A lone phenylalanine sits among the leucines, isoleucines and valines of this largely helical binding site, on an Rrf2 family transcriptional regulator from Pseudomonadota. All structures and binding effects described here were computed, not measured.

Target sequence: MKLQKNTHLALCSVLEFAARPGTQLSAAEIAEKYRMSPHHLAKVLRTLGRAGLVRAARGAGGGYRFAGNTRRVTLMDVIELFEDISAPKSGVRRSGRRTKSEAGATAWEVEDAIGVVLLEIDEIAKATFRSITLETLLKLVARRRG

The starting design, a 77-residue minibinder: GPEDIIELAFEFFNFMKYIYRLAKKILRMLKLNEEGEEDGEDEEEEDEEIEKALSRLIRARKRAHRLNRRILDEASR

The predicted pose of the binder on its target:
């Protein structure tokens, strides 16, 4: 997987918490289920806590509870915590300085086309990931089990 | 299910990163072509490399669209 394991673990963890919003779940429980390092998961949970998606429970057992709103938290909200989804900046030319050589016009046209592709992919990804809420994901889990 | 959406999102995001890396590579090659105008024979090889990278970018774009459709389809089930 080229996506960071932190992102995958964060998504799975958030769904575990959101499925049981009143329940304290330990990092060890989640790490065992997904066969992940407890140390690694603790880092993930800290990031989720800073974002307000989970809250550390006070008391002897340690653990976390869901603190988000399943109708408002999206797939994008979780991914953005761990991934840089910014498209690279393309060289945008505003001046016609490249009219000196017609061969150079081909390179400029390729650069512009790359910029269009980058914007298109960025827009598609953001729109799609922002449209999928934790509530949507939870309903799919329930439907599969029924 | 949600596992399918998560898996598809991972695949799509990895493909986004691949597209971004490929785009950066092409832009770098275009800049080097402008600087190395006096290197005629290397220029032909670089142009072929640029064409290959552009072909990969176009194919990657098509696959990204297919993955996006699959994510939306899965989410609506």
């Amino acid at each position: 997987m080229k996506l960071q394991k932190n992102t995958h673990l964060a998504l799975c963890s958030v769904l575990e918490f959101a499925a049981r919003p009143g329940t304290q779940l330990s990092a060890a429980e989640i790490a065992e289920k997904y066969r992940m390092s407890p140390h690694h998961l603790a880092k993930v949970l800290r990031t989720l806590g800073r974002a307000g998606l989970v809250r550390a429970a006070r008391g002897a057992g340690g653990g976390y509870r869901f603190a988000g709103n399943t109708r408002r938290v999206t797939l994008m909200d979780v991914i953005e915590l761990f991934e840089d989804i910014s498209a690279p900046k393309s060289g945008v030319r505003r001046s016609g300085r490249r009219t000196k050589s017609e061969a150079g016009a081909t390179a400029w046209e390729v650069e512009d086309a790359i910029g269009v592709v980058l914007l298109e992919i960025d827009e598609i990804a953001k729109a799609t990931f922002r449209s999928i809420t934790l509530e949507t994901l939870l309903k799919l889990v329930a439907r599969r089990r029924g | 299910g949600p596992e399918d959406i998560i898996e598809l999102a991972f695949e799509f995001f990895n493909f986004m990163k691949y597209i971004y890396r490929l785009a950066k590579k092409i832009l770098r090659m275009l800049k080097l072509n402008e600087e190395g105008e006096e290197d005629g024979e290397d220029e032909e090889e670089e142009d072929e490399e640029i064409e290959k990278a552009l072909s990969r970018l176009i194919r990657a774009r098509k696959r990204a669209h297919r993955l996006n459709r699959r994510i939306l389809d899965e989410a609506s089930r």

That phenylalanine, the target's Phe129, lay against the binder's first helix, which ran from target Leu137 and Leu11 to Ile114 and Val110. The second helix returned along target Val117, Glu120 and Thr128. Each mutant was made from the best design so far and compared with it.

The first mutation was Phe10 to Ile, in the first helix, and in a word the prediction was "better". The ring had rested on target Thr7, His8 and Leu11, whereas isoleucine met Gln4 and His8. Binder Ala9 and Met16 also lost their hold on target Phe129 and Ala125, so the contacts did not readily explain the gain. A smaller aliphatic group may simply have fitted more easily. Ile10 was carried forward.

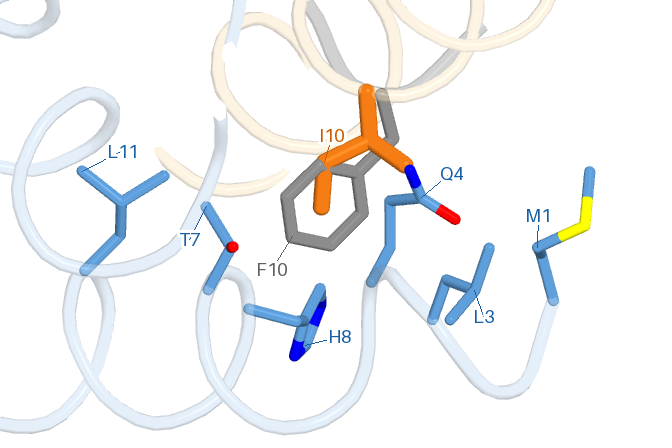
Phe10 to Ile near target Gln4, Thr7, His8 and Leu11, with the old side chain gray, the new one orange and the target blue. Dashes in these pictures mark polar contacts in a single prediction; the discussion ignores those that don't recur across predictions.

After Leu54 to Tyr, in the second helix, the binder was expected to bind as before. Tyrosine kept leucine's contact with target Val110 and reached Ala113, while binder Ile10 picked up target Thr7. The spot apparently had room for a ring without rewarding it, and Leu54 stayed.

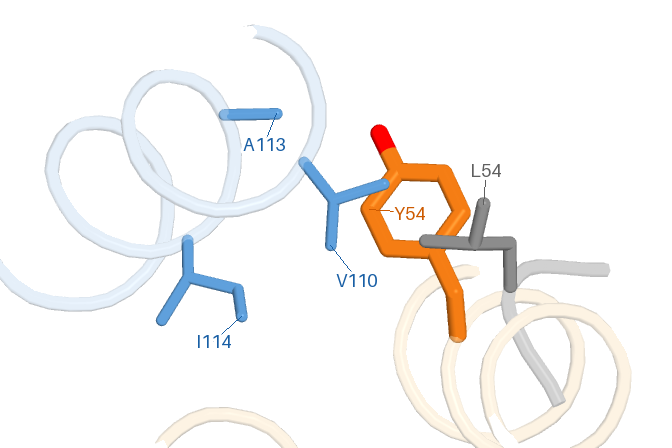
Leu54 to Tyr beside target Val110, Ala113 and Ile114.

The Asn68 to Ser mutant gained predicted affinity. Asparagine, in the second helix, had leaned on target Ile124 and Thr128 and hydrogen-bonded to the threonine. Serine kept the bond and the Thr128 contact but let go of Ile124. Elsewhere, binder Ala9 and Met16 regained their partners and Ala64 met target Ile121, although Ile5 lost target Leu140 and Ala75 lost target Ile132. The shorter side chain perhaps let the helices settle closer to the middle of the site. Ser68 was kept.

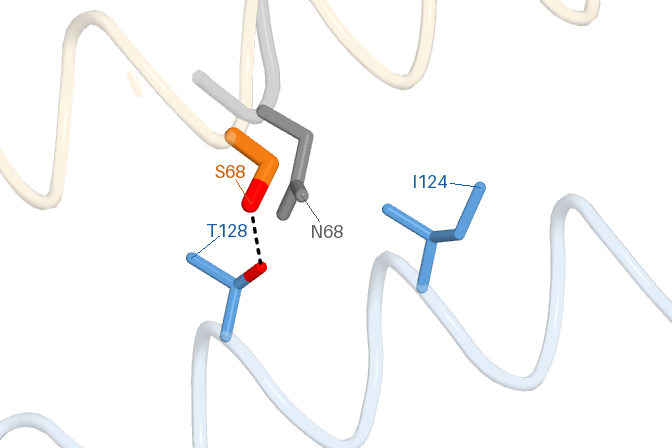
Asn68 to Ser beside target Ile124 and Thr128.

For Tyr20 to Leu, the computed verdict was neutral. This first-helix tyrosine had covered target Pro88 and Leu118 and hydrogen-bonded to Asp122, while leucine only grazed Leu118. The contacts did not explain why that loss cost so little. Tyr20 remained.

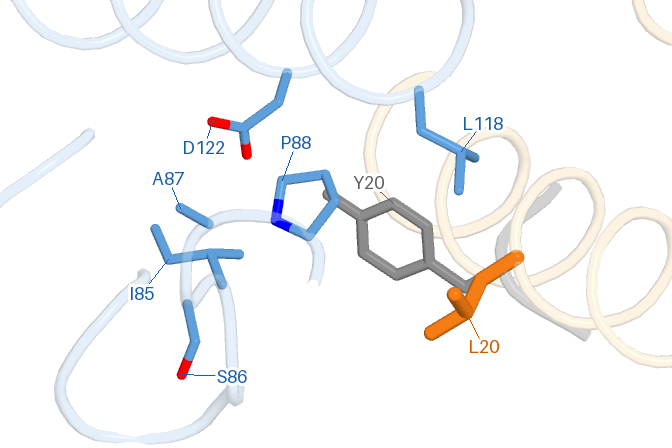
Tyr20 to Leu near target Pro88, Leu118 and Asp122.

With Lys17 changed to Arg, modelled binding was much the same. Lysine, also in the first helix, had only brushed target Glu83 in this design, and arginine only brushed Gln4. Both carry a positive charge and neither was firmly engaged, which probably explained the tie. Lys17 stayed.

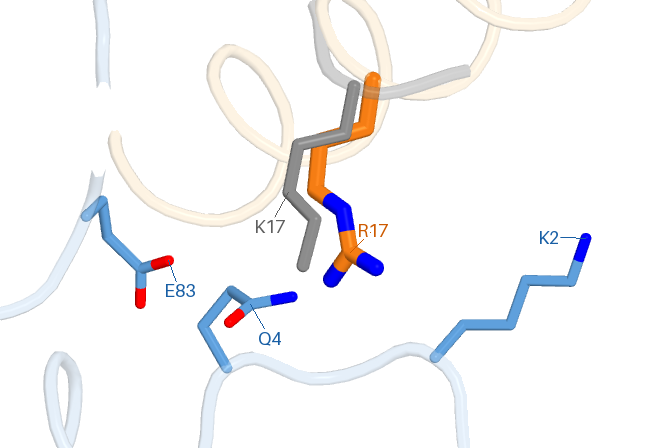
Lys17 to Arg near target Lys2, Gln4 and Glu83.

The Glu74 to Leu mutant held its predicted affinity. Near the end of the second helix, both side chains made only glancing contact with target Leu140. A hydrophobic group helps mainly when it is buried, and this one seemed too far away. It was not adopted.

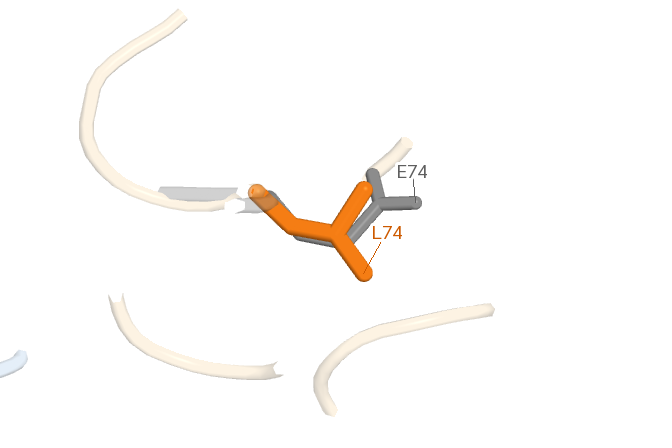
Glu74 to Leu, with no target residue close enough to be drawn.

Phe13 to Tyr, in the first helix, could be summed up as neutral in the prediction. Phenylalanine had lain against target Glu83 and Ile85. Tyrosine kept both, reached Gln4 and hydrogen-bonded to Glu83, and binder Tyr20 gained target Ser86. A hydroxyl must give up water to make such a bond, which may have cancelled the benefit. The mutation was set aside.

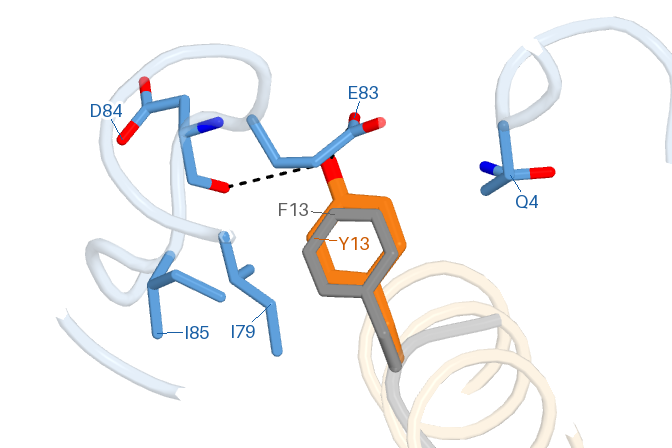
Phe13 to Tyr among target Gln4, Glu83 and Ile85.

After Ile10 to Leu, the binder was predicted to bind about as well as before. Isoleucine was by then touching target His8, and leucine added Thr7. The exact branching seemed unimportant for an aliphatic group of this size, and Ile10 stayed.

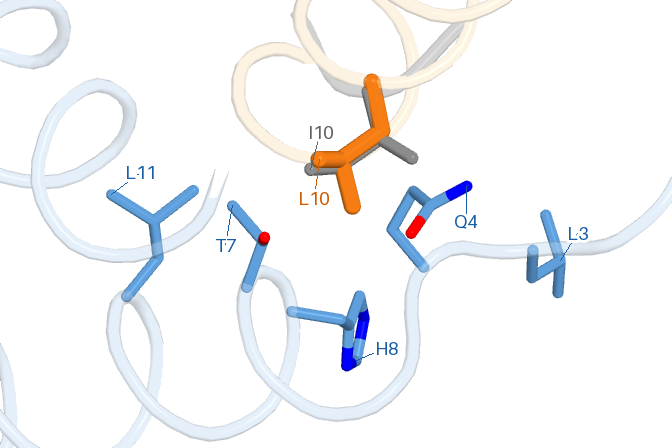
Ile10 to Leu beside target Thr7 and His8.

The Arg77 to Gln mutant kept its computed affinity. This last residue of the binder made a backbone hydrogen bond to target Arg143, which survived the swap, and binder Ala75 regained target Ile132. A backbone bond asks little of the side chain, a likely reason for the tie. Arg77 was retained.

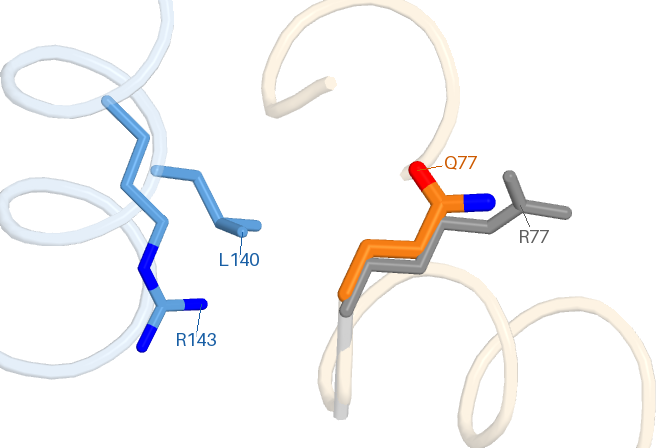
Arg77 to Gln near target Leu140 and Arg143.

For Ala64 to Gln, the prediction was far worse. Alanine, in the second helix, had sat against target Ile121. With glutamine, the complex could not be modelled with confidence, so there were no new contacts to read. A long polar side chain probably could not fit where a methyl group had met a hydrophobic surface. Ala64 stayed.

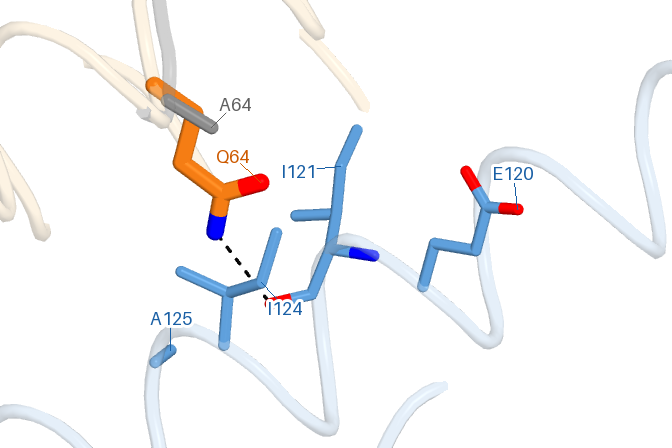
Ala64 to Gln near target Glu120, Ile121, Ile124 and Ala125.

Once Leu30 was changed to Pro, expected binding was about level. Leucine, late in the first helix, had touched target Val110. Proline made no consistent contact, but binder Leu32 moved onto target Ala107 and Val110. Proline tends to disrupt helices, and a local rearrangement may have let the neighbor stand in. Leu30 was kept.

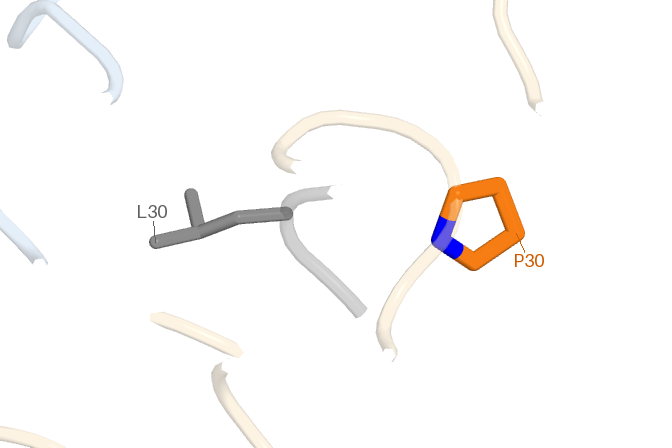
Leu30 to Pro, with the old binder laid onto the new pose and no target residue close enough to be drawn.

The Glu34 to Leu mutant showed no clear change in predicted affinity. At the end of the first helix, glutamate had skimmed target Arg98 and Ala107, and leucine skimmed Ala103 and Ala107. The position seemed too peripheral for charge or greasiness to matter, and Glu34 stayed.

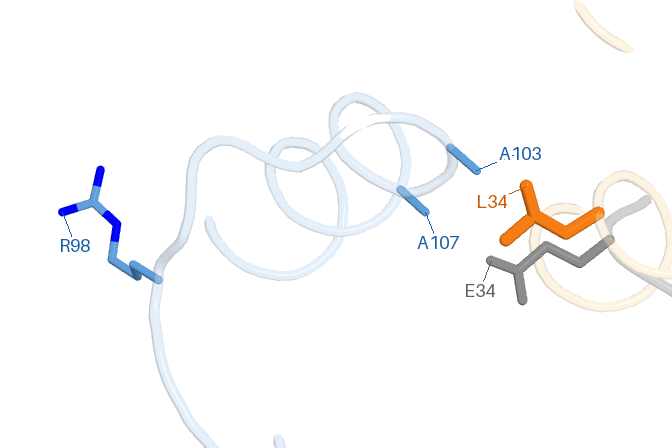
Glu34 to Leu near target Arg98, Ala103 and Ala107.

The computed verdict on Phe13 to Leu was "better". Where the ring had met target Glu83 and Ile85, leucine gave up Ile85, kept Glu83 and reached Gln4, Ile79 and Phe129. Binder Asn14 gained target Leu3, and Lys17 met target Gln4 and formed a salt bridge with Glu83. Since tyrosine had brought no gain, the smaller, branched side chain probably entered a hydrophobic recess that neither ring reached. Leu13 was carried forward.

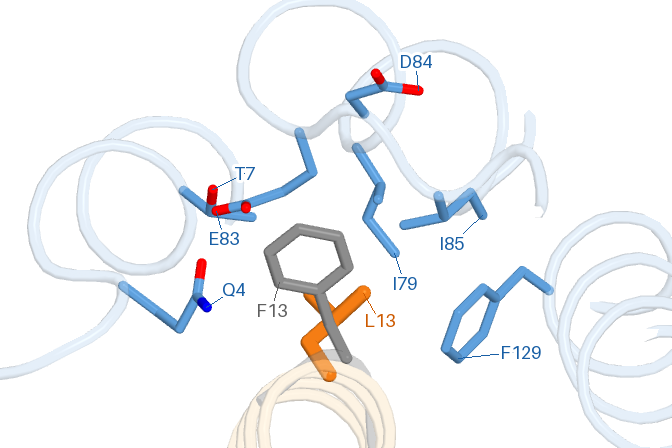
Phe13 to Leu among target Gln4, Ile79, Glu83, Ile85 and Phe129.

After Arg77 to Gln, now tried alongside Leu13, the binder was again predicted to bind as before. The backbone bond to target Arg143 persisted, and binder Asn14 slipped off target Leu3 at no evident cost. Arg77 stayed.

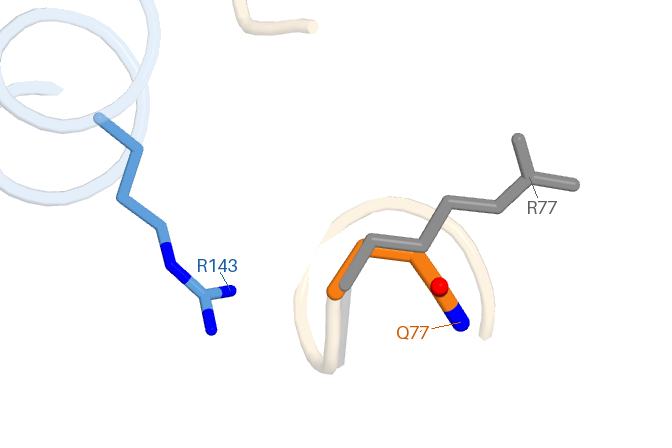
Arg77 to Gln beside target Arg143.

The Arg77 to Lys mutant likewise retained its modelled affinity. The same backbone bond held, while binder Lys24 gained target Pro88 and Asn14 lost target Leu3. With arginine, glutamine and lysine all alike, the charge here appeared to matter little. Lysine was not adopted.

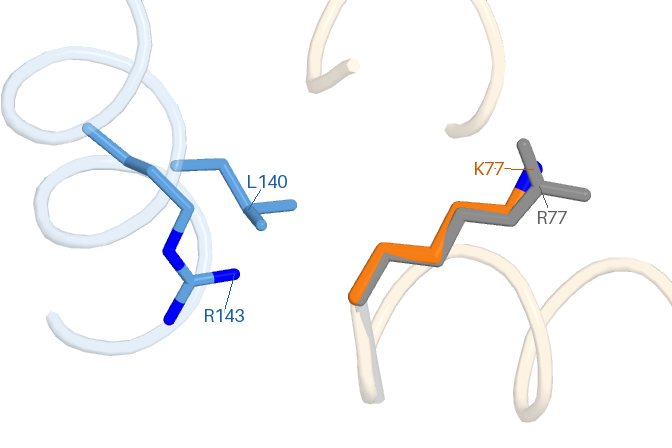
Arg77 to Lys near target Leu140 and Arg143.

Gly1 to Ser was, in a word, neutral in the prediction. At the binder's tip, both residues lay just within reach of target Leu140 and Arg144. Binder Met16 gained target Ile85 and Asp122 without clear benefit. A small change at a free end probably had little to act on, and Gly1 stayed.

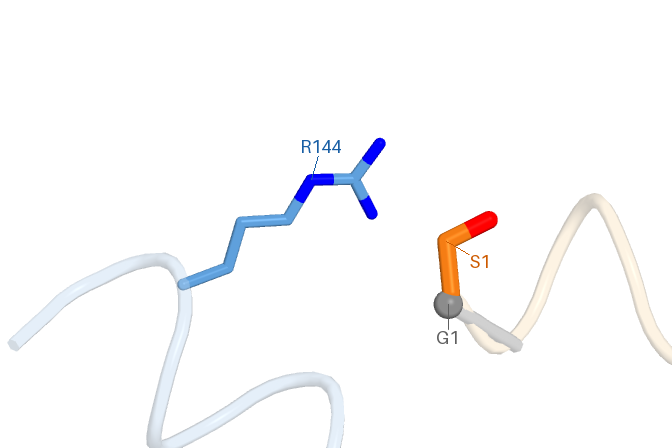
Gly1 to Ser near target Arg144.

The best design overall combined Phe10 to Ile, Asn68 to Ser and Phe13 to Leu. It was predicted to bind far better than the starting design, with a confidently modelled interface.

Final sequence: GPEDIIELAIEFLNFMKYIYRLAKKILRMLKLNEEGEEDGEDEEEEDEEIEKALSRLIRARKRAHRLSRRILDEASR

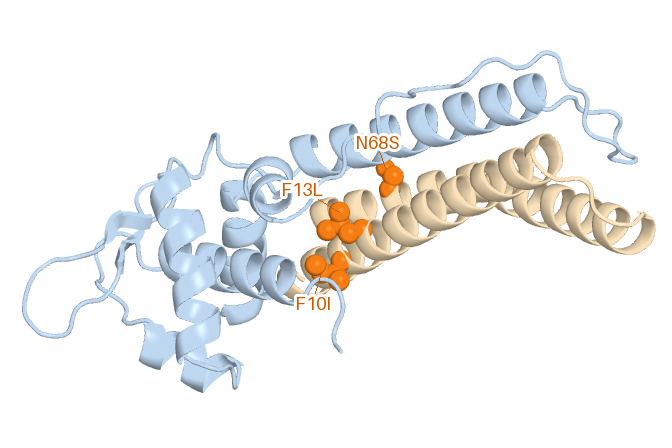
The final complex, with the target pale blue, the binder pale orange and the side chains that differ from the start as orange spheres.

For this target, the predictions favored a long hydrophobic face with modest side chains at its close-fitting spots. On the binder, that meant isoleucine or leucine at position 10 against target His8, leucine at 13 toward target Ile79 and Phe129, alanine at 64 against target Ile121, and serine at 68 to hydrogen-bond with target Thr128. Around these, binder Pro2, Ile6, Phe12, Ile26, Leu27 and Leu57 covered hydrophobic surface, and Arg61 and His65 paired with target Glu120, though none of them was varied. Positions 1, 17, 20, 30, 34, 54, 74 and 77 tolerated the mutations tried but gained nothing from them. The predictions argued against aromatic rings at 10 and 13, the bulkier asparagine at 68 and, most strongly, a long polar side chain such as glutamine at 64.